A tryptophan, the largest of the amino acids, sits in a loop at this site on glutathione peroxidase from Pseudomonadota. Other loops and a few helical residues complete the surface facing a 68-residue helical minibinder.

The target sequence: MNRAPTLALPLAAWLLLAPGGAQAAGFCAGLDSYKVNPIVGGAPIDLCRLDAKAVLLVNTASACGFTPQYEGLEKLNQRYARDGLRIVGLPANDFGAQERGSNQQIAEFCKVNYGVTFTVGEKLTVPIRRDPLYAQLVRISGKAPQWNFHKYLLSADGRVQSFDSNVTPQSRELVQAIEVALKPAAR

The starting binder: MTDEELLEEMARLLNEEGPEAYHRFFEEHKPEILEAYRRAMDDPDPENSLQHRTQRRVKAYYEREARR

Co-folded model of the target and the binder:
């Protein structure tokens, strides 16, 4: 009886054509979703589905001695965005209460003082240590943010590299790590 | 005020008068302080820059407060 045509090809074709099926874990440390609401408005950006080669995640503040690092971060953005780097700033008031402003005040501050064009998310509304993404980044890297402008470099292969607040955007350590993360996989 | 006077005064206000005095001074002198921070980033020895030295004092204050 030829009534069981295992045309598995059509069933396999269904699985192969399903959007969002076996996509890479993205840049969210294995979460199902991590959405960033851009502080300037617009649609949320899901780090789990981000089209990038590497993500540089930075907890930020407007009243910190390290706040001028926004300028260096924008320079990295200008240099590496077309190569697949996505920079995401996440304002947080956790360290020294140095991000007291509203989201609108933060957005204006970044634009007016530093001309920031990379993604800045809305200020974190929970302690950074309870943020689901930061919890995973700490678990993977073994390093928690200790101050404002702590940086995590998330590679497409799921590696997470931690950089303390005093590591500047132009440091050789960080720039070299970015360039390595942006290189195509060796063949 | 010089960059050193501005940044040292911020650290002094925090340690001697507390966070509200610190933030009030920051808001009152914001353009000058932001410019002082920018100049400090050009220091060829960033670990010993005025910015790093004063930020270590700010961080130390909050670390002490967290232990209370």
């Amino acid at each position: 009886m030829n009534r069981a045509p295992t045309l598995a090809l059509p069933l396999a074709a269904w699985l192969l054509l399903a959007p969002g099926g076996a996509q890479a874990a993205g840049f969210c440390a294995g979460l199902d979703s991590y959405k960033v609401n851009p502080i300037v408005g617009g649609a949320p950006i899901d780090l789990c589905r981000l089209d990038a080669k590497a993500v540089l995640l930075v907890n930020t503040a407007s009243a910190c001695g390290f706040t001028p690092q926004y300028e260096g971060l924008e320079k990295l953005n200008q240099r590496y965005a077309r190569d697949g780097l996505r920079i995401v700033g996440l304002p947080a008031n956790d360290f020294g209460a140095q991000e007291r402003g509203s989201n609108q005040q933060i957005a204006e501050f970044c634009k007016v003082n530093y001309g920031v064009t990379f993604t800045v998310g809305e200020k974190l509304t929970v302690p950074i240590r309870r943020d689901p993404l930061y919890a995973q980044l700490v678990r993977i890297s073994g390093k928690a943010p200790q101050w404002n402008f702590h940086k995590y470099l998330l590679s497409a292969d799921g590696r997470v590299q931690s950089f303390d607040s005093n590591v500047t955007p132009q440091s050789r350590e960080l720039v070299q790590a970015i360039e390595v993360a942006l290189k195509p996989a060796a063949r | 005020m010089t960059d050193e006077e501005l940044l040292e005064e911020m650290a002094r206000l925090l340690n001697e008068e507390g966070p509200e005095a610190y933030h009030r001074f920051f808001e009152e002198h914001k353009p000058e302080i932001l410019e002082a921070y920018r100049r400090a980033m050009d220091d060829p020895d960033p670990e010993n820059s005025l910015q790093h030295r004063t930020q270590r004092r700010v961080k130390a204050y909050y670390e002490r407060e967290a232990r209370r």

All structures and changes in binding described here are computed, and none has been measured. Each step makes replacements in the parent sequence, meaning the best binder so far. Replaced residues are always the binder's, and the partners they touch are the target's.

Q: Glu20 forms a salt bridge with target Arg100, Phe26 touches Ala63, Leu34 meets Phe109, and Gln51 contacts Gly65 and Phe66. How is binding affected by Glu20 to Gln, Phe26 to Tyr, Leu34 to Phe and Gln51 to His?

A: Negatively, by prediction. No reliable pose emerges. The lost charge or added bulk may be responsible, but the replacements cannot be judged separately.

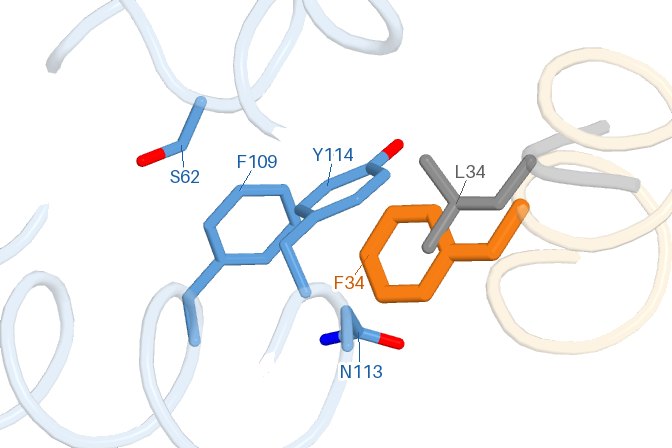
Leu34 to Phe near target Phe109 and Tyr114, with the old side chain gray, the new one orange and target residues blue. Here and below, any dashes link polar atoms that lie close in one sampled model; a bond that most other predictions lack is treated as absent in the text.

Q: Glu20 and Arg38 pair with target Arg100 and Glu71, Lys59 lies against Trp147, and Tyr62 hydrogen-bonds to the Gly96 backbone. Does a variant with Glu20 to Gln, Arg38 to Lys, Lys59 to Arg and Tyr62 to Arg outperform the parent sequence?

A: No, its predicted binding is far weaker, and its placement is uncertain. Removing both a salt bridge and an aromatic ring is a plausible cause.

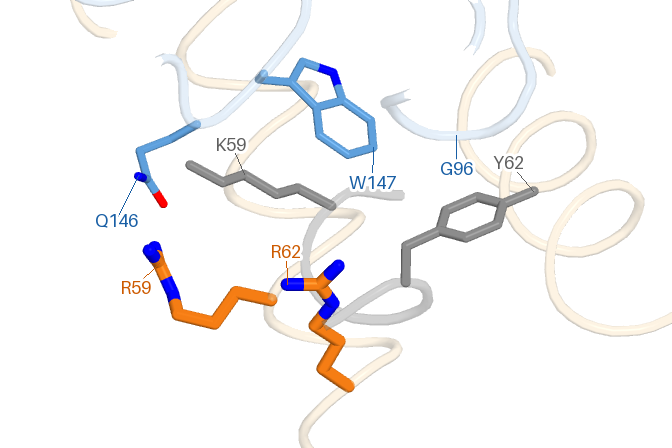
Tyr62 to Arg and Lys59 to Arg, overlaid on the parent's pose near target Gly96 and Trp147.

Q: Take Lys59 to Arg alone, where the lysine rests on target Trp147. Good idea or bad idea?

A: Neither, really. Predicted binding holds about steady, so the parent sequence stays. Arginine keeps the Trp147 contact, as one long, positive side chain replacing another might, while binder Gln55 loses its hydrogen bond to Gly65.

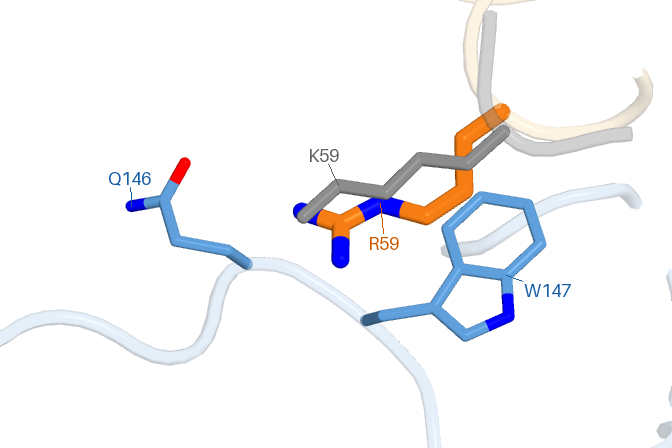
Lys59 to Arg beside target Gln146 and Trp147.

Q: His23 contacts target Ala97 and Arg100, His52 meets Phe66 and Asn166, Gln55 touches Cys64 and Gly65, and Tyr62 touches Gly96. What do His23 to Glu, His52 to Gln, Gln55 to His and Tyr62 to Gln do to binding?

A: They lower it in the model, leaving no dependable pose. The old residues at 23, 55 and 62 hydrogen-bond to the target's backbone, and the new shapes may not reproduce that geometry.

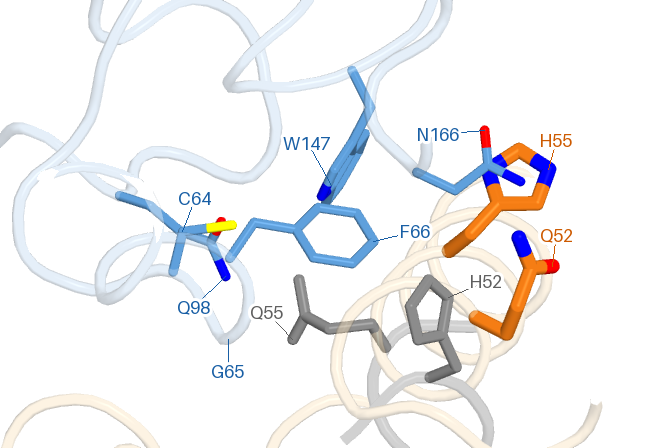
Gln55 to His and His52 to Gln, overlaid on the parent's pose near target Gly65, Phe66 and Asn166.

Q: Tyr37 covers target Cys64, Gly65 and Pro68, Glu20 and Arg38 make their salt bridges, and Tyr62 bonds to Gly96. Do Glu20 to Met, Tyr37 to Ser, Arg38 to Phe and Tyr62 to Phe together beat the parent sequence?

A: No, they are predicted to fall far short. The contacts are unresolved, but losing the charges, one tyrosine's ring and another's hydroxyl probably strips away too much.

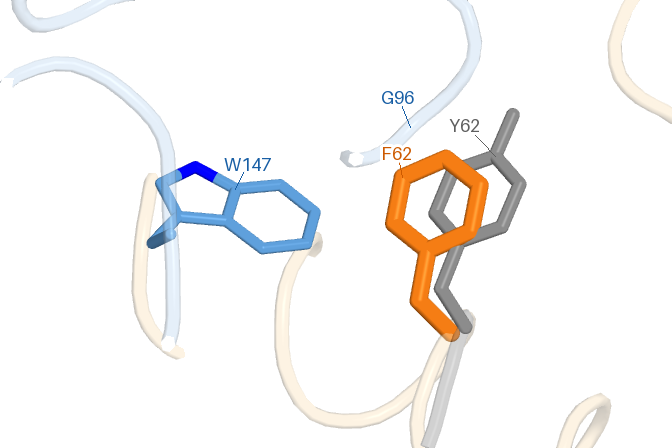
Tyr62 to Phe, overlaid on the parent's pose near target Gly96 and Trp147.

Q: Gln55 sits against target Cys64 and Gly65, hydrogen-bonding to the glycine's backbone. Is Gln55 to Met a good idea or a bad one?

A: A good idea: predicted affinity rises sharply, and this becomes the parent sequence. Met55 settles against target Phe66 and Trp147. Elsewhere, binder Lys30 gains contact with Phe109, Leu34 with Thr67, and Arg38 with Pro68, while Tyr22 and Gln51 lose their hydrogen bonds to Gln98 and Gly65. A flexible, nonpolar side chain likely suits the two aromatic rings well enough to outweigh those losses.

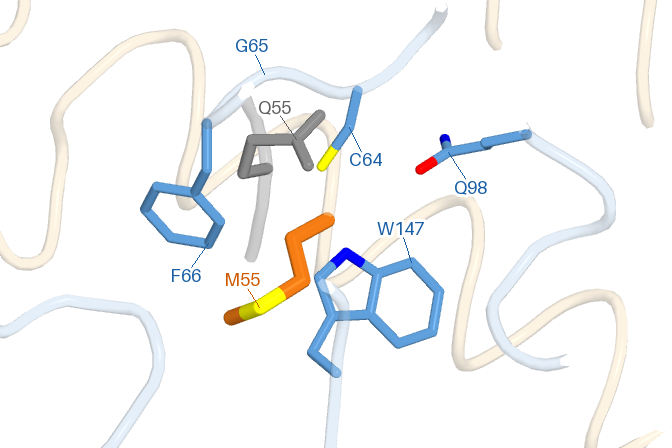
Gln55 to Met among target Cys64, Gly65, Phe66 and Trp147.

Q: Arg38 now touches target Pro68, Gln51 meets Gly65 and Phe66, Val58 meets Trp147, and Tyr62 rests on Gly96. How does binding respond to Arg38 to Glu, Gln51 to Thr, Val58 to Trp and Tyr62 to His?

A: Very negatively, in the prediction, with no trustworthy pose. Crowding near target Trp147 could contribute, as could a negative charge near target Glu71.

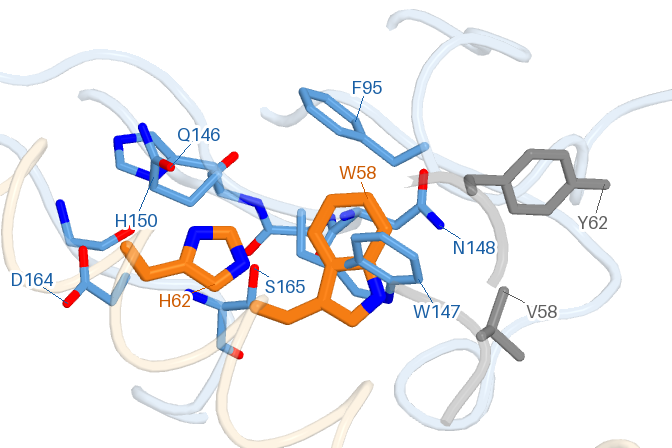
Val58 to Trp and Tyr62 to His, overlaid on the parent's pose near target Phe95, Trp147 and Asp164.

Q: Met10 has no lasting target contact, His23 bonds to the Ala97 backbone and touches Arg100, Lys30 meets Phe109, and Lys59 meets Trp147. Does combining Met10 to His, His23 to Met, Lys30 to Ser and Lys59 to Arg outperform the parent sequence?

A: Yes, it is predicted to bind better, and all four replacements join the parent sequence. Met23 lies across target Ala63, Gln98 and Arg100, and Arg59 keeps Trp147 while adding a salt bridge to Asp164. His10 and Ser30 have no consistent partners. Binder Gln51 and His52 gain hydrogen bonds to the backbones of Gly65 and Asn166, although some packing is lost, including that of Val58 against Trp147.

The methionine's fit and the new salt bridge may both help, but neither can take the credit. Lys59 to Arg alone makes little difference in the starting binder, so any benefit from it presumably depends on its surroundings.

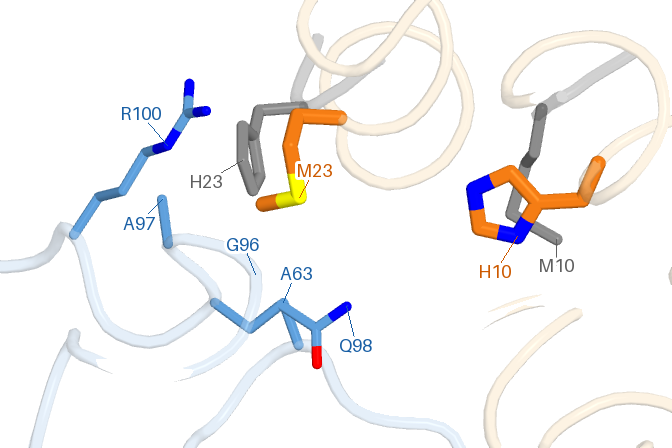
His23 to Met and Met10 to His, shown with target Ala63, Gln98 and Arg100.

Q: Phe26 rests on target Ala63. How about Phe26 to Lys, good idea or bad?

A: Bad idea; predicted binding drops steeply, and the binder cannot be placed reliably. A charged chain is probably a poor substitute for a ring against alanine's methyl group.

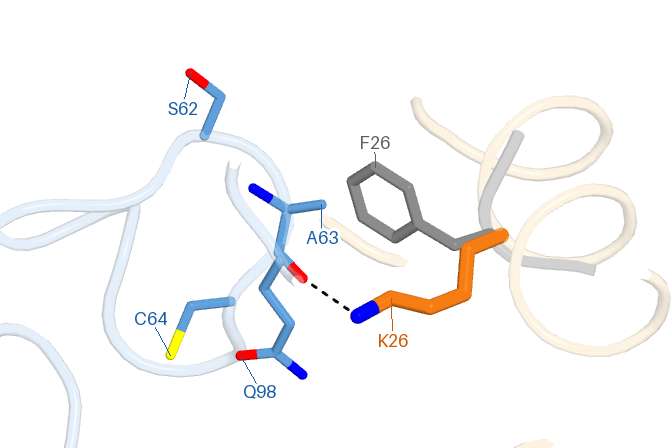
Phe26 to Lys near target Ser62, Ala63 and Cys64.

Q: Tyr22 grazes target Gln98, Met23 spans Ala63, Gln98 and Arg100, Arg59 engages Trp147 and Asp164, and Tyr62 touches Gly96 and Trp147. How is binding affected by Tyr22 to His, Met23 to Ser, Arg59 to Lys and Tyr62 to Arg?

A: It is expected to suffer greatly. No clear pose results, though serine seems too short to replace methionine's packing, and the ring at 62 is gone too.

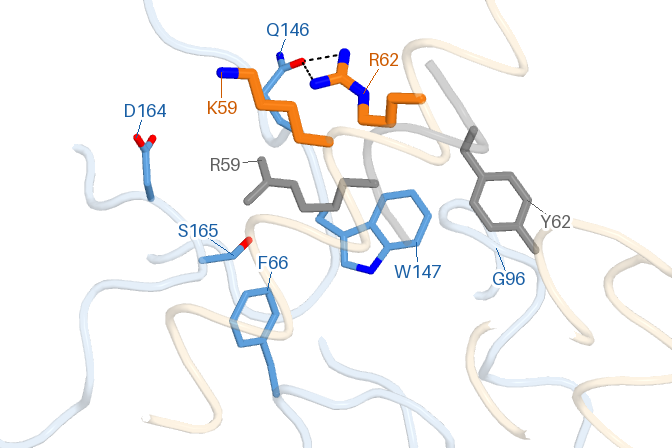
Tyr62 to Arg and Arg59 to Lys near target Gly96, Trp147 and Asp164.

Q: Gln51 hydrogen-bonds to the target's Gly65 backbone and touches Phe66. Does Gln51 to Trp bind better than the parent sequence?

A: No, it underperforms badly in the model, with no settled pose. The large, rigid ring probably cannot fit this close to the backbone or reproduce the amide's hydrogen bond.

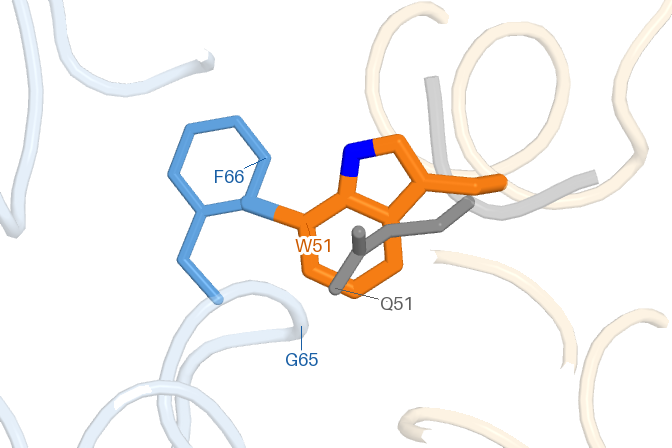
Gln51 to Trp beside target Gly65 and Phe66.

Q: Phe26 to Leu keeps the side chain facing target Ala63 nonpolar. Good idea or bad idea?

A: Bad idea; computed binding falls a long way, and the pose is uncertain. Since lysine also fares poorly here, the position seems to need phenylalanine's size or flat shape. Its modest contact with Ala63 does not by itself explain so large a loss.

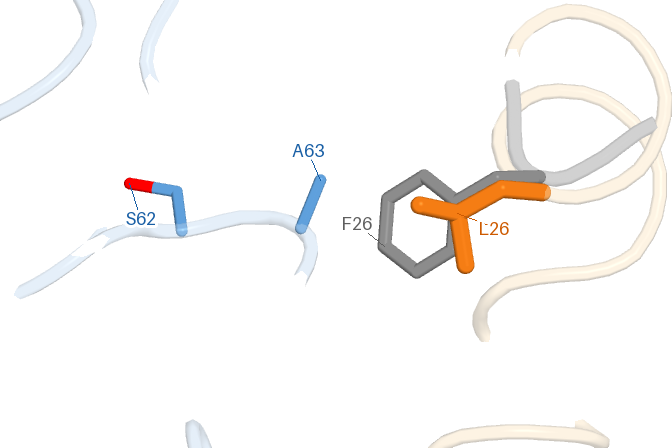
Phe26 to Leu, overlaid on the parent's pose near target Ser62 and Ala63.

Q: Leu34 touches target Thr67, Pro68 and Phe109, Tyr37 covers Gly65 and Pro68, His52 bonds to Asn166, and Arg59 meets Trp147 and Asp164. What happens to binding with Leu34 to Trp, Tyr37 to Gln, His52 to Asn and Arg59 to Lys?

A: It is predicted to weaken greatly. Without a dependable structure, disturbed packing around target Pro68 is only one possible reason.

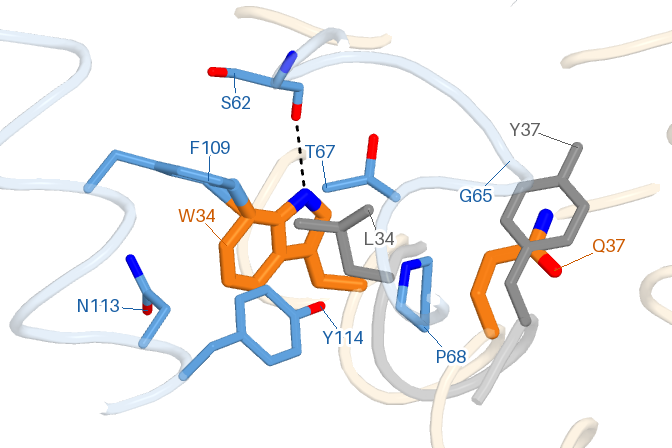
Leu34 to Trp and Tyr37 to Gln near target Thr67, Pro68 and Phe109.

Q: Binder Leu34, Tyr37, Arg38 and Met41 all touch target Pro68, and Met41 also reaches Gln69. Can Leu34 to Lys, Tyr37 to Leu, Arg38 to Glu and Met41 to Arg outperform the parent sequence?

A: No, modelled binding is much poorer, with no convincing pose. Putting charges in place of nonpolar groups around the proline is likely costly.

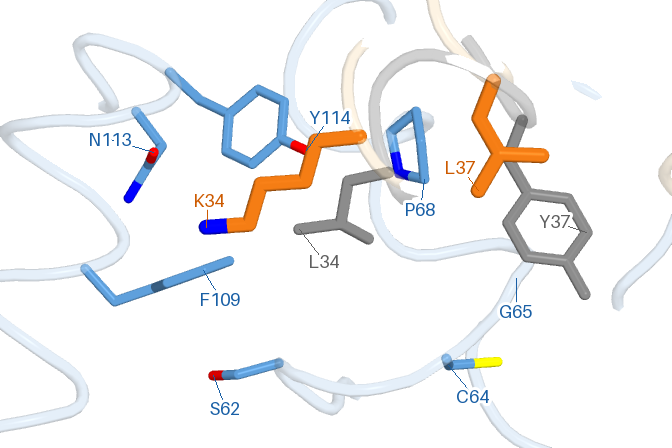
Leu34 to Lys and Tyr37 to Leu, overlaid on the parent's pose near target Gly65, Pro68 and Phe109.

Q: Tyr22 brushes target Gln98, while Tyr37, Arg38 and Met41 gather around Pro68. Are Tyr22 to Asp, Tyr37 to Ile, Arg38 to Gln and Met41 to Phe a good idea or a bad one?

A: A bad one; expected affinity drops heavily, and the contacts cannot be read. Positions 37 and 41 still offer nonpolar surface, so shape may matter there, though the other replacements could equally be responsible.

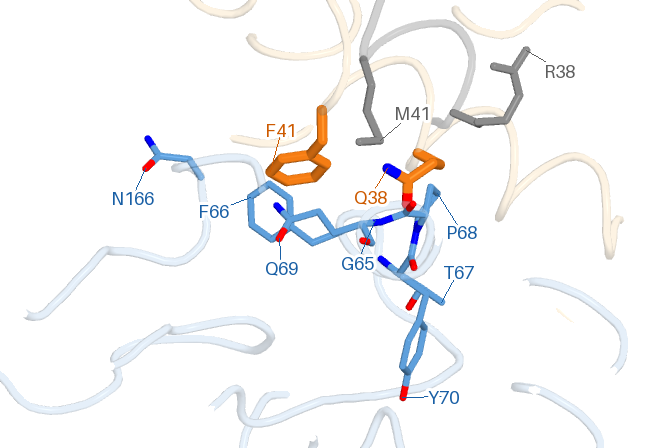
Met41 to Phe and Arg38 to Gln, overlaid on the parent's pose near target Pro68 and Gln69.

The best design carries Met10 to His, His23 to Met, Lys30 to Ser, Gln55 to Met and Lys59 to Arg. It is predicted to bind far better than the starting binder, and its interface is modelled with confidence.

Its sequence: MTDEELLEEHARLLNEEGPEAYMRFFEEHSPEILEAYRRAMDDPDPENSLQHRTMRRVRAYYEREARR

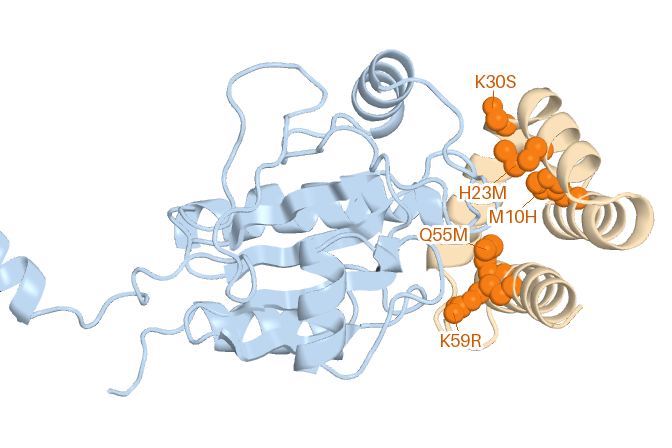
The whole final complex, with the target pale blue, the binder pale orange and side chains that differ from the start as orange spheres.

Against this target, the predictions most clearly favor a flexible, nonpolar methionine at binder position 55, touching Gly65, Phe66 and Trp147. On the same helix, they favor keeping Gln51 and His52 for hydrogen bonds to the target's backbone, a long, positive Arg59 for Trp147 and Asp164, and an aromatic Tyr62 for Gly96 and Trp147. On the preceding helix, the favored design pairs an acidic Glu20 with target Arg100, sets Met23 and Phe26 against Ala63, and surrounds Pro68 with Leu34, Tyr37, Arg38 and Met41.

Single replacements argue against lysine or leucine at 26 and tryptophan at 51. More tentatively, because the evidence comes from combined replacements, the predictions disfavor removing the charge at 20, replacing Tyr62, or reshaping and adding charges to the cluster around target Pro68.